A binder for this site on an F-box domain-containing protein from Gigasporaceae has to satisfy two kinds of chemistry at once. Nonpolar side chains on loops and a strand lie beside a helix that mixes hydrophobic, polar and charged groups. Covering the oily surface is favorable, but stripping water from polar groups is costly unless they find new partners.

Target sequence: MIFQSKSRQKQRRSYFQSLAPETFLQICTYLSPIDLLSLSKVCKQFYNDLSIVESSTTIQKIWQQSRLKFMPYRILGPPKGMNERNYIRLLIEEKCLFCGKKSRTSKTYWDIGVRACLSCFKKRTTTGYQLFCSDPTACKILRFIPYTKAKNGTKTYWKFLIKSKINEYNSLFENDRFEWFCQQSKQVESIECELASRWHEDYINKLK

Starting nanobody (VHH): EVQLVESGGGLVQAGGSLRLSCVASGINIGINYLAWYRQPPGNERDWVATIVLIYINYADSVKGRFTVSRDNAKNTLYLQMNSLEPEDTATYYCWDYENDIWGQGTLVTVSS

Predicted structure:
Amino acid sequence: MIFQSKSRQKQRRSYFQSLAPETFLQICTYLSPIDLLSLSKVCKQFYNDLSIVESSTTIQKIWQQSRLKFMPYRILGPPKGMNERNYIRLLIEEKCLFCGKKSRTSKTYWDIGVRACLSCFKKRTTTGYQLFCSDPTACKILRFIPYTKAKNGTKTYWKFLIKSKINEYNSLFENDRFEWFCQQSKQVESIECELASRWHEDYINKLK
Amino acid sequence: EVQLVESGGGLVQAGGSLRLSCVASGINIGINYLAWYRQPPGNERDWVATIVLIYINYADSVKGRFTVSRDNAKNTLYLQMNSLEPEDTATYYCWDYENDIWGQGTLVTVSS
Repeated sequence: MIFQSKSRQKQRRSYFQSLAPETFLQICTYLSPIDLLSLSKVCKQFYNDLSIVESSTTIQKIWQQSRLKFMPYRILGPPKGMNERNYIRLLIEEKCLFCGKKSRTSKTYWDIGVRACLSCFKKRTTTGYQLFCSDPTACKILRFIPYTKAKNGTKTYWKFLIKSKINEYNSLFENDRFEWFCQQSKQVESIECELASRWHEDYINKLK
Repeated sequence: EVQLVESGGGLVQAGGSLRLSCVASGINIGINYLAWYRQPPGNERDWVATIVLIYINYADSVKGRFTVSRDNAKNTLYLQMNSLEPEDTATYYCWDYENDIWGQGTLVTVSS
């Protein structure tokens, strides 16, 4: 009687949604990454609350601590430019980013931070020989572009990274190009170290 | 069918700001390689900025003044242009790399 005041159907969502923000966030600190993703799908309010990672240090920490607690072999944080929620989605969700389909051939390509099936990967990448045939000047900048090694050891490059790097190079005045080469060389070295660490972490997680 | 529609162009005084929009259909603006180009009167199209996934890059001439963003819910790409100069006068186009599709363009005129 005392706990019955109104329609139970009407009260169910209102009761849970009426929690103080601090109490809701406290509950979220106990949830796994899968549970957090599921909770964000329950209603628009929860989706909005949990998706504001960029504007809330508290929400970012909730996603981060959930990863560290429930995915102990995923110690590396998100790649530069990726928020914690999207990083968790990359680690857990099995769909190809480009076609939306699940595939046994899907891999995480850390050079651009996506999951892609083999078909979508091949469509959007090229080799050094193919580059020479289509844009010989692209070869000048090839050493500054991260690549993925194919099974046979062939270096494979994302076409849009090539295009973006060519645009950057062509936008420079001639006097600025030497300094640009120096900066690109430093950047590539740092990127290669990070990619090696991420591929290694993937390998360790695969053994589980 | 893939289609891109730019808007937001107009006349603005030097030092002013404008925000251009590019509404996309038939593609997912959140994953496609998209770019802003501009064509000054009587000249060829020049690259302005690129956005693909988390990667954003700008031409040196606009770096620090222009910002690319997108709203995935509206499937819309934006170009925020600040501190505009007369040299920024051009027709601005959005472009989708994968399909090689251009919008109709939107004219920006910056008066001194």

Every structure and binding effect described here is computed rather than measured. Residues are numbered sequentially along each chain, not by an antibody scheme.

In the starting model, binder I31 rests against target L97 and F98, and binder L53 against target I112 and V114. Binder Y33, V52 and framework W47 follow the target helix from F160 to S171. Each trial edits the best design so far, called the parent sequence.

## Trial 1: Y33V, V52I, E98V

With Y33V, V52I and E98V, the predicted interface is far worse than that of the parent sequence. In the parent, Y33 (CDR1) contacts target F160 and K163, V52 (CDR2) meets F160, and E98 (CDR3) forms salt bridges with target K123 and R124. The variant cannot be placed reliably. Losing both a ring and a charge may be responsible, but the edits cannot be separated.

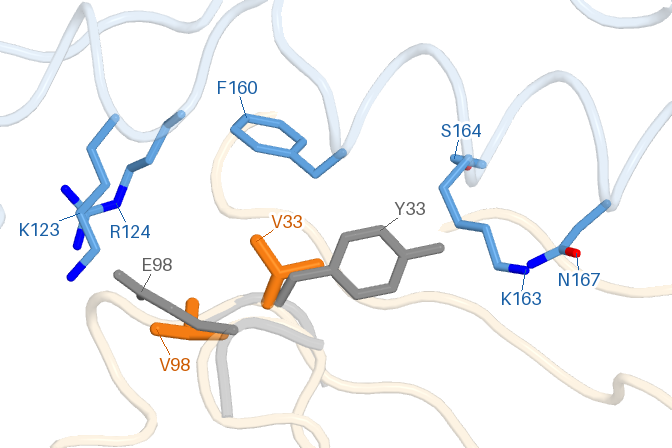
Y33V and E98V, overlaid on the parent's pose near target K123, R124, F160 and K163, with old side chains gray, new ones orange and target residues blue. Dashes in these pictures mark polar contacts in a single prediction; the discussion ignores those that don't recur across predictions.

## Trial 2: Y97W

Judged against the parent sequence, Y97W confers diminished predicted binding. Y97 in CDR3 lies against target K159. The larger indole may fit poorly there, although the variant's placement is too uncertain to show this.

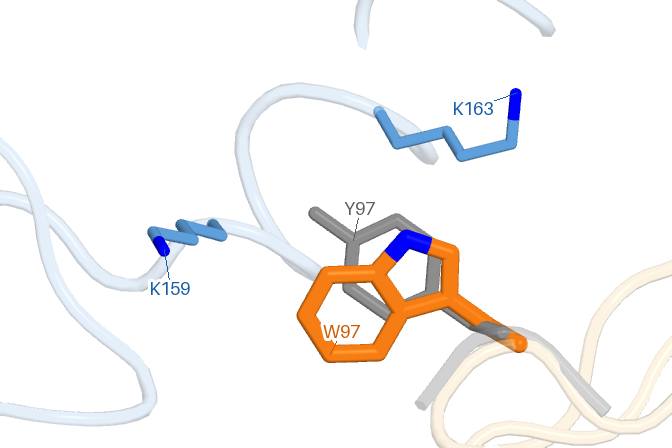
Y97W beside target K159 and K163.

## Trial 3: A59Q

Carrying A59Q, the binder is predicted to bind worse than the parent sequence. A59 in CDR2 only grazes target S171. No dependable pose emerges for the variant, so crowding by the longer glutamine remains a conjecture.

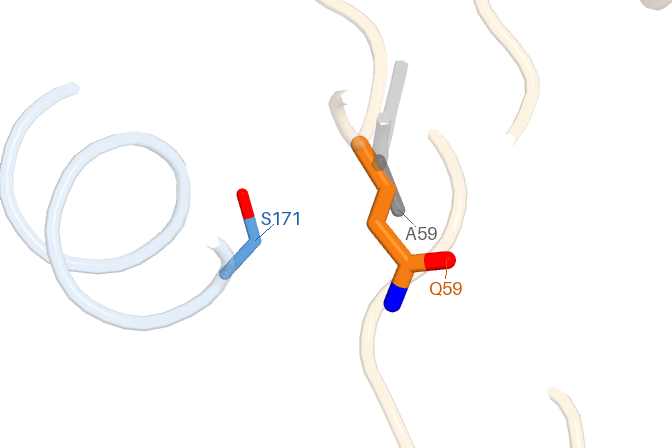
A59Q beside target S171.

## Trial 4: G30E

Given G30E, the variant is expected to surpass the parent sequence in binding. G30 in CDR1 has no lasting contact with the target, whereas glutamate forms a salt bridge with target R89. The gain probably comes from adding a charge pair where no contact has to be sacrificed. G30E is carried forward.

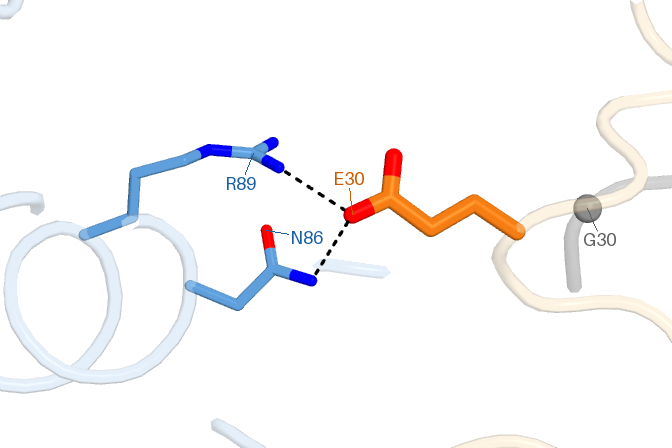
G30E near target N86 and R89.

## Trial 5: I54V, Y55S, A59F

In the I54V, Y55S and A59F variant, modelled recognition of the target is far poorer than in the parent sequence. All three edits lie in CDR2. Beforehand, I54 touches target G81 and M82, while Y55 hydrogen-bonds to the backbone of target D111 and covers I112 and L161. Both side chains shrink as position 59 gains a ring near target S171. Without a reliable pose, the cause stays unresolved.

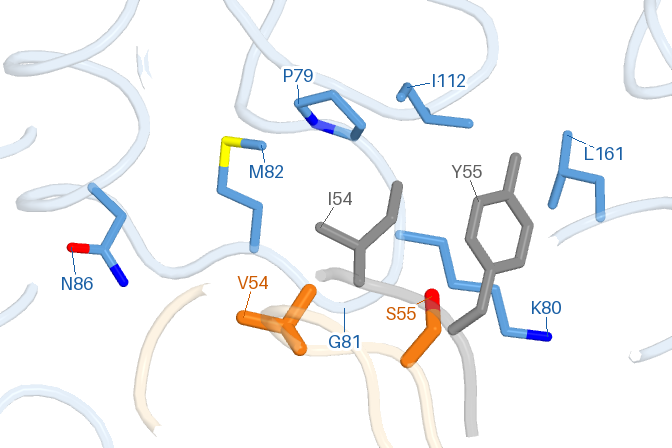
I54V and Y55S near target G81, M82, I112 and L161.

## Trial 6: Y33H

Y33H pushes predicted binding downward. Histidine meets target F160 and K163 just as tyrosine does, so the contacts do not explain the loss. A smaller, more polar ring may be a poorer partner for the phenyl ring and the lysine's hydrocarbon stem.

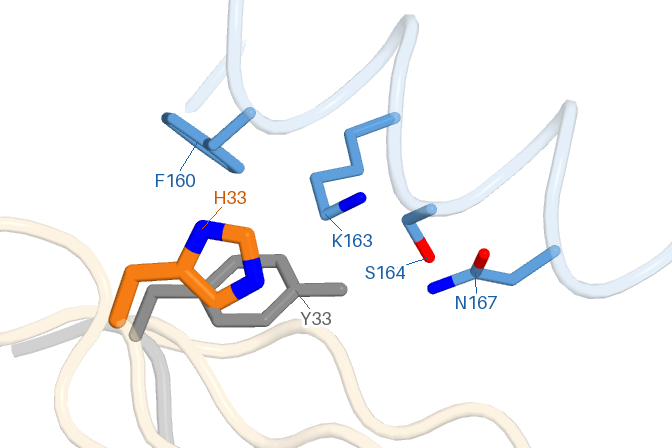
Y33H beside target F160, K163 and N167.

## Trial 7: I31V

With I31V, the predicted interface is about as good as that of the parent sequence. Valine keeps this CDR1 position against target L97 and F98, suggesting that the patch tolerates one carbon fewer. The parent retains I31.

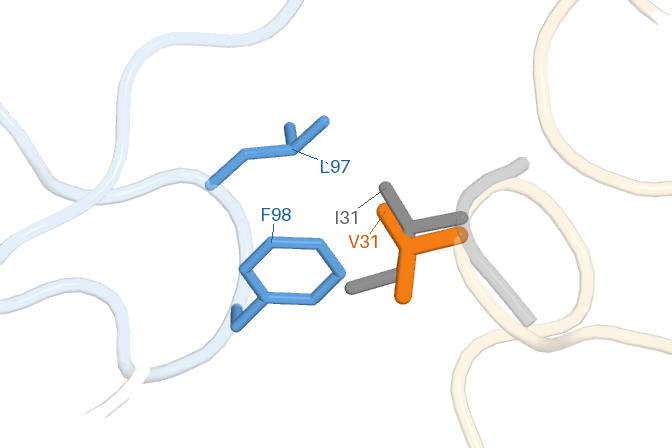
I31V beside target L97 and F98.

## Trial 8: L53I, N57T, Y97E

Together, L53I, N57T and Y97E confer improved predicted binding over the parent sequence. In CDR2, position 53 keeps target V114 and exchanges I112 for F98. T57 retains a hydrogen bond to target S164 but gives up asparagine's bond to that residue's backbone and its contacts with E168. In CDR3, a tyrosine that merely brushes target K159 becomes a glutamate paired with target K163, while binder W95 loses contact with K163.

The new salt bridge and the altered nonpolar fit are both plausible contributors, though neither is tested alone. All three edits are carried forward.

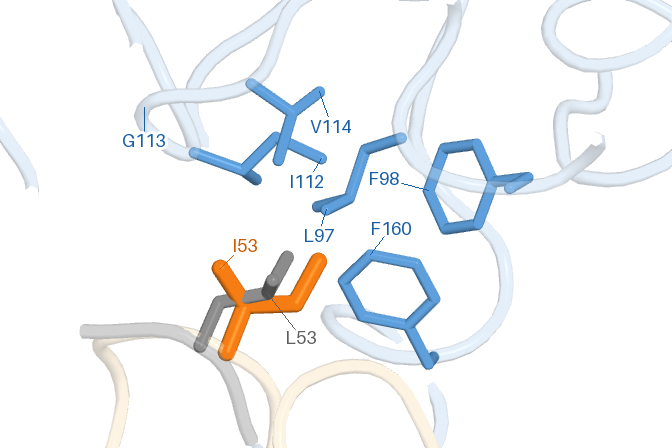
L53I among target F98, I112, V114 and F160.

## Trial 9: T57L

Carrying T57L, the binder is expected to bind worse than the parent sequence. Leucine touches target S164 but cannot make threonine's hydrogen bond. Elsewhere, target K163 loses packing with binder Y33 and gains it with E97. A compact polar residue seems to suit this polar stretch of helix better than a larger hydrocarbon.

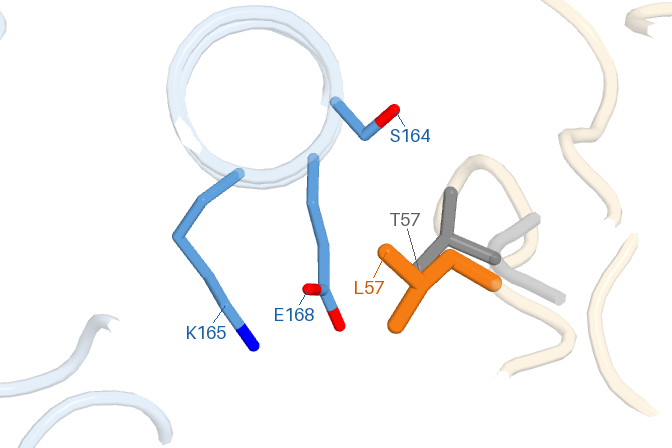
T57L near target S164, K165 and E168.

## Trial 10: Y33F, A59Y

Given Y33F and A59Y, the variant is expected to fall short of the parent sequence. F33 stays against target F160 and K163 but lacks the hydrogen bond that Y33 makes to target N167 in this parent. Y59 presses against target S171, which alanine scarcely reaches. Either the missing hydroxyl or the added bulk could account for the loss.

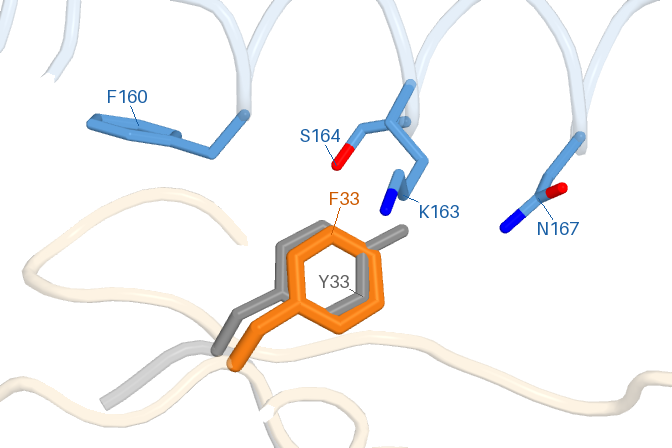
Y33F beside target F160, K163 and N167.

## Trial 11: T50K, Y55R

In the T50K and Y55R variant, computed recognition is far poorer than in the parent sequence. T50 in CDR2 skims target S164 and N167, whereas lysine lies against S164. R55 keeps the bond to the target D111 backbone and the L161 contact, but loses tyrosine's packing with D111 and I112.

The binder also shifts, separating its W47 from target S171 and its D60 from S171 and L172. Two long, positive side chains may be hard to accommodate along a helix that already bears lysines.

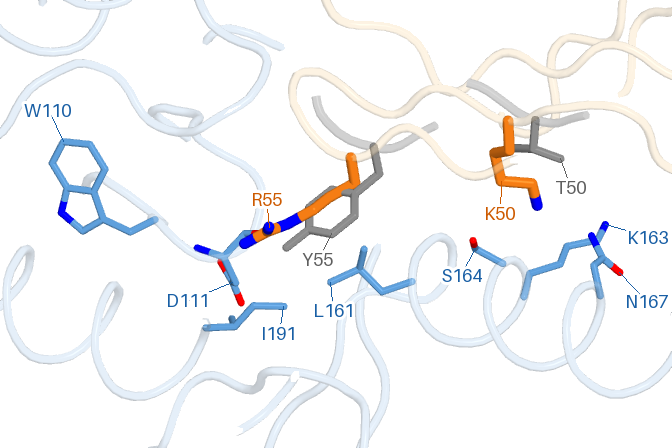
T50K and Y55R near target D111, L161, S164 and N167.

## Trial 12: N32D, I53A, Y55H

The combination of N32D, I53A and Y55H lowers predicted binding. Position 32 in CDR1 has no persistent target contact in either form. A53 touches target I112 instead of F98 and V114, and H55 keeps only L161 among tyrosine's partners. Binder I54 gains target P79, but this apparently cannot offset the reduced nonpolar coverage.

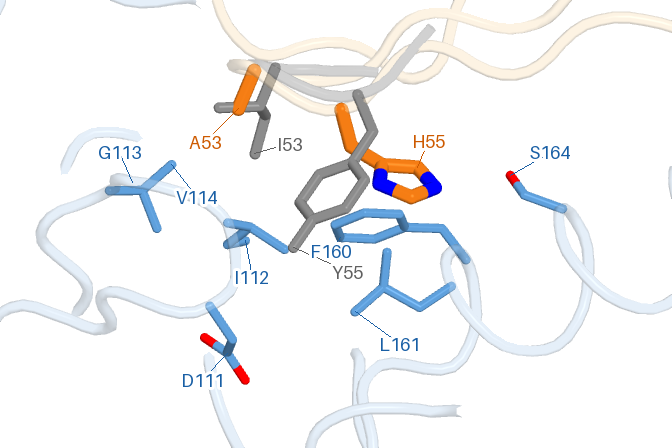
I53A and Y55H near target D111, I112, V114 and L161.

## Trial 13: L34I, Y55T

With L34I and Y55T, the predicted interface is better than that of the parent sequence. Neither residue at CDR1 position 34 steadily contacts the target. T55 keeps target L161 while giving up D111 and I112, so the contacts do not explain the gain. The two beta-branched residues might favor a suitable loop shape, but their effects are not separated. Both are carried forward.

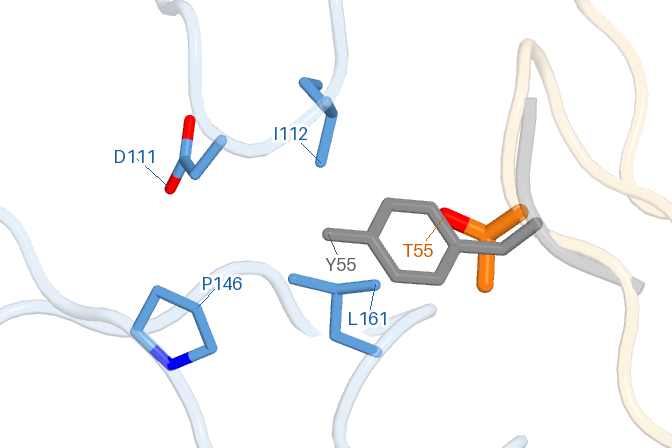
Y55T near target D111, I112 and L161.

## Trial 14: Y33F

Judged against the parent sequence, Y33F alone confers essentially no change in predicted binding. The ring still meets target F160 and K163, and the lost hydrogen bond to N167 appears dispensable. This points to A59Y as the likelier liability in trial 10, although the parent has since changed. Y33 stays.

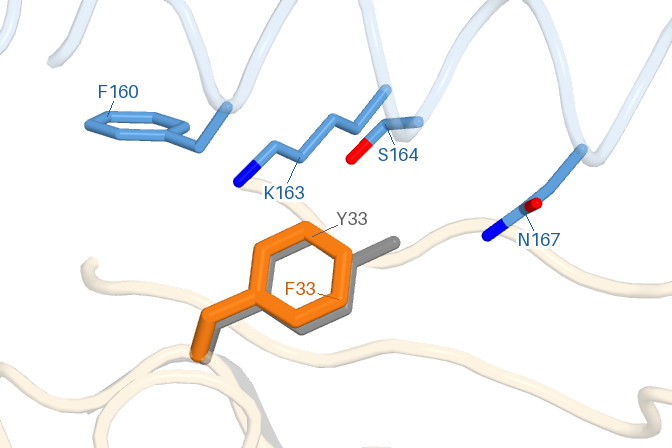
Y33F with target F160, K163, S164 and N167.

## Trial 15: T50S

Carrying T50S, the binder is predicted to bind better than the parent sequence. Threonine lightly touches target S164 and N167, and serine brushes only N167. New packing appears elsewhere, between binder I53 and target L97, binder T57 and target S164, and binder E97 and target K163. Removing a methyl group may let the surrounding surface settle closer. T50S is kept.

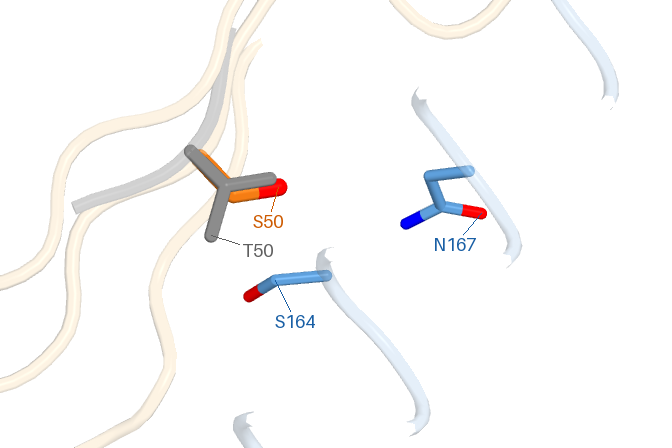
T50S beside target S164 and N167.

## What the target asks of a binder

The best design carries G30E, L34I, T50S, L53I, Y55T, N57T and Y97E. Its interface is confidently modelled, and its predicted binding is far better than that of the starting nanobody.

Final sequence: EVQLVESGGGLVQAGGSLRLSCVASGINIEINYIAWYRQPPGNERDWVASIVIITITYADSVKGRFTVSRDNAKNTLYLQMNSLEPEDTATYYCWDEENDIWGQGTLVTVSS

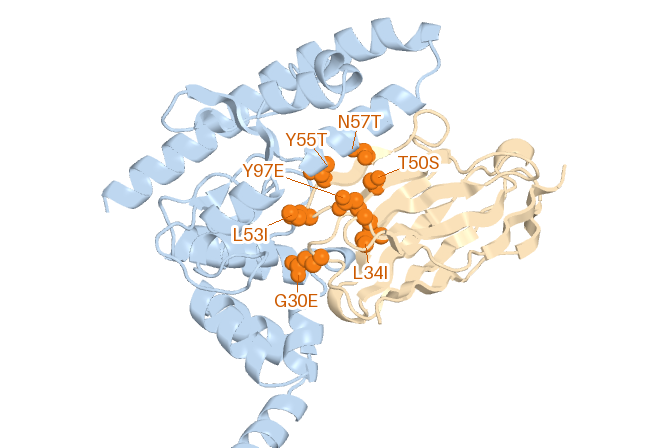
The final complex, with the target pale blue, the binder pale orange and side chains that differ from the start as orange spheres.

The predictions favor a nonpolar center. Binder I31 and I53 cover target L97 and F98, with I53 also reaching V114 and F160. Binder V52 adjoins F160, and I54 lies against target G81, M82 and I112. At binder position 33, tyrosine or phenylalanine suits target F160 and K163. The framework extends the interface, with W47 against target N167, E168 and S171, and D60 against S171 and L172, despite the like charge of nearby target D176.

Around this center, the models favor complementary charges: binder E30 with target R89, binder E97 with target K163, and binder K63 with target E168. Only the first is supported by an isolated edit. Along the helix they favor small polar side chains, with serine at 50, threonine at 57 and, in company with I34, threonine at 55.

The predictions argue against histidine at 33, leucine at 57, tryptophan at 97 and larger replacements for alanine at 59. On the weaker evidence of combined edits, they also discourage trimming position 53 to alanine or placing long, positive side chains at 50 and 55.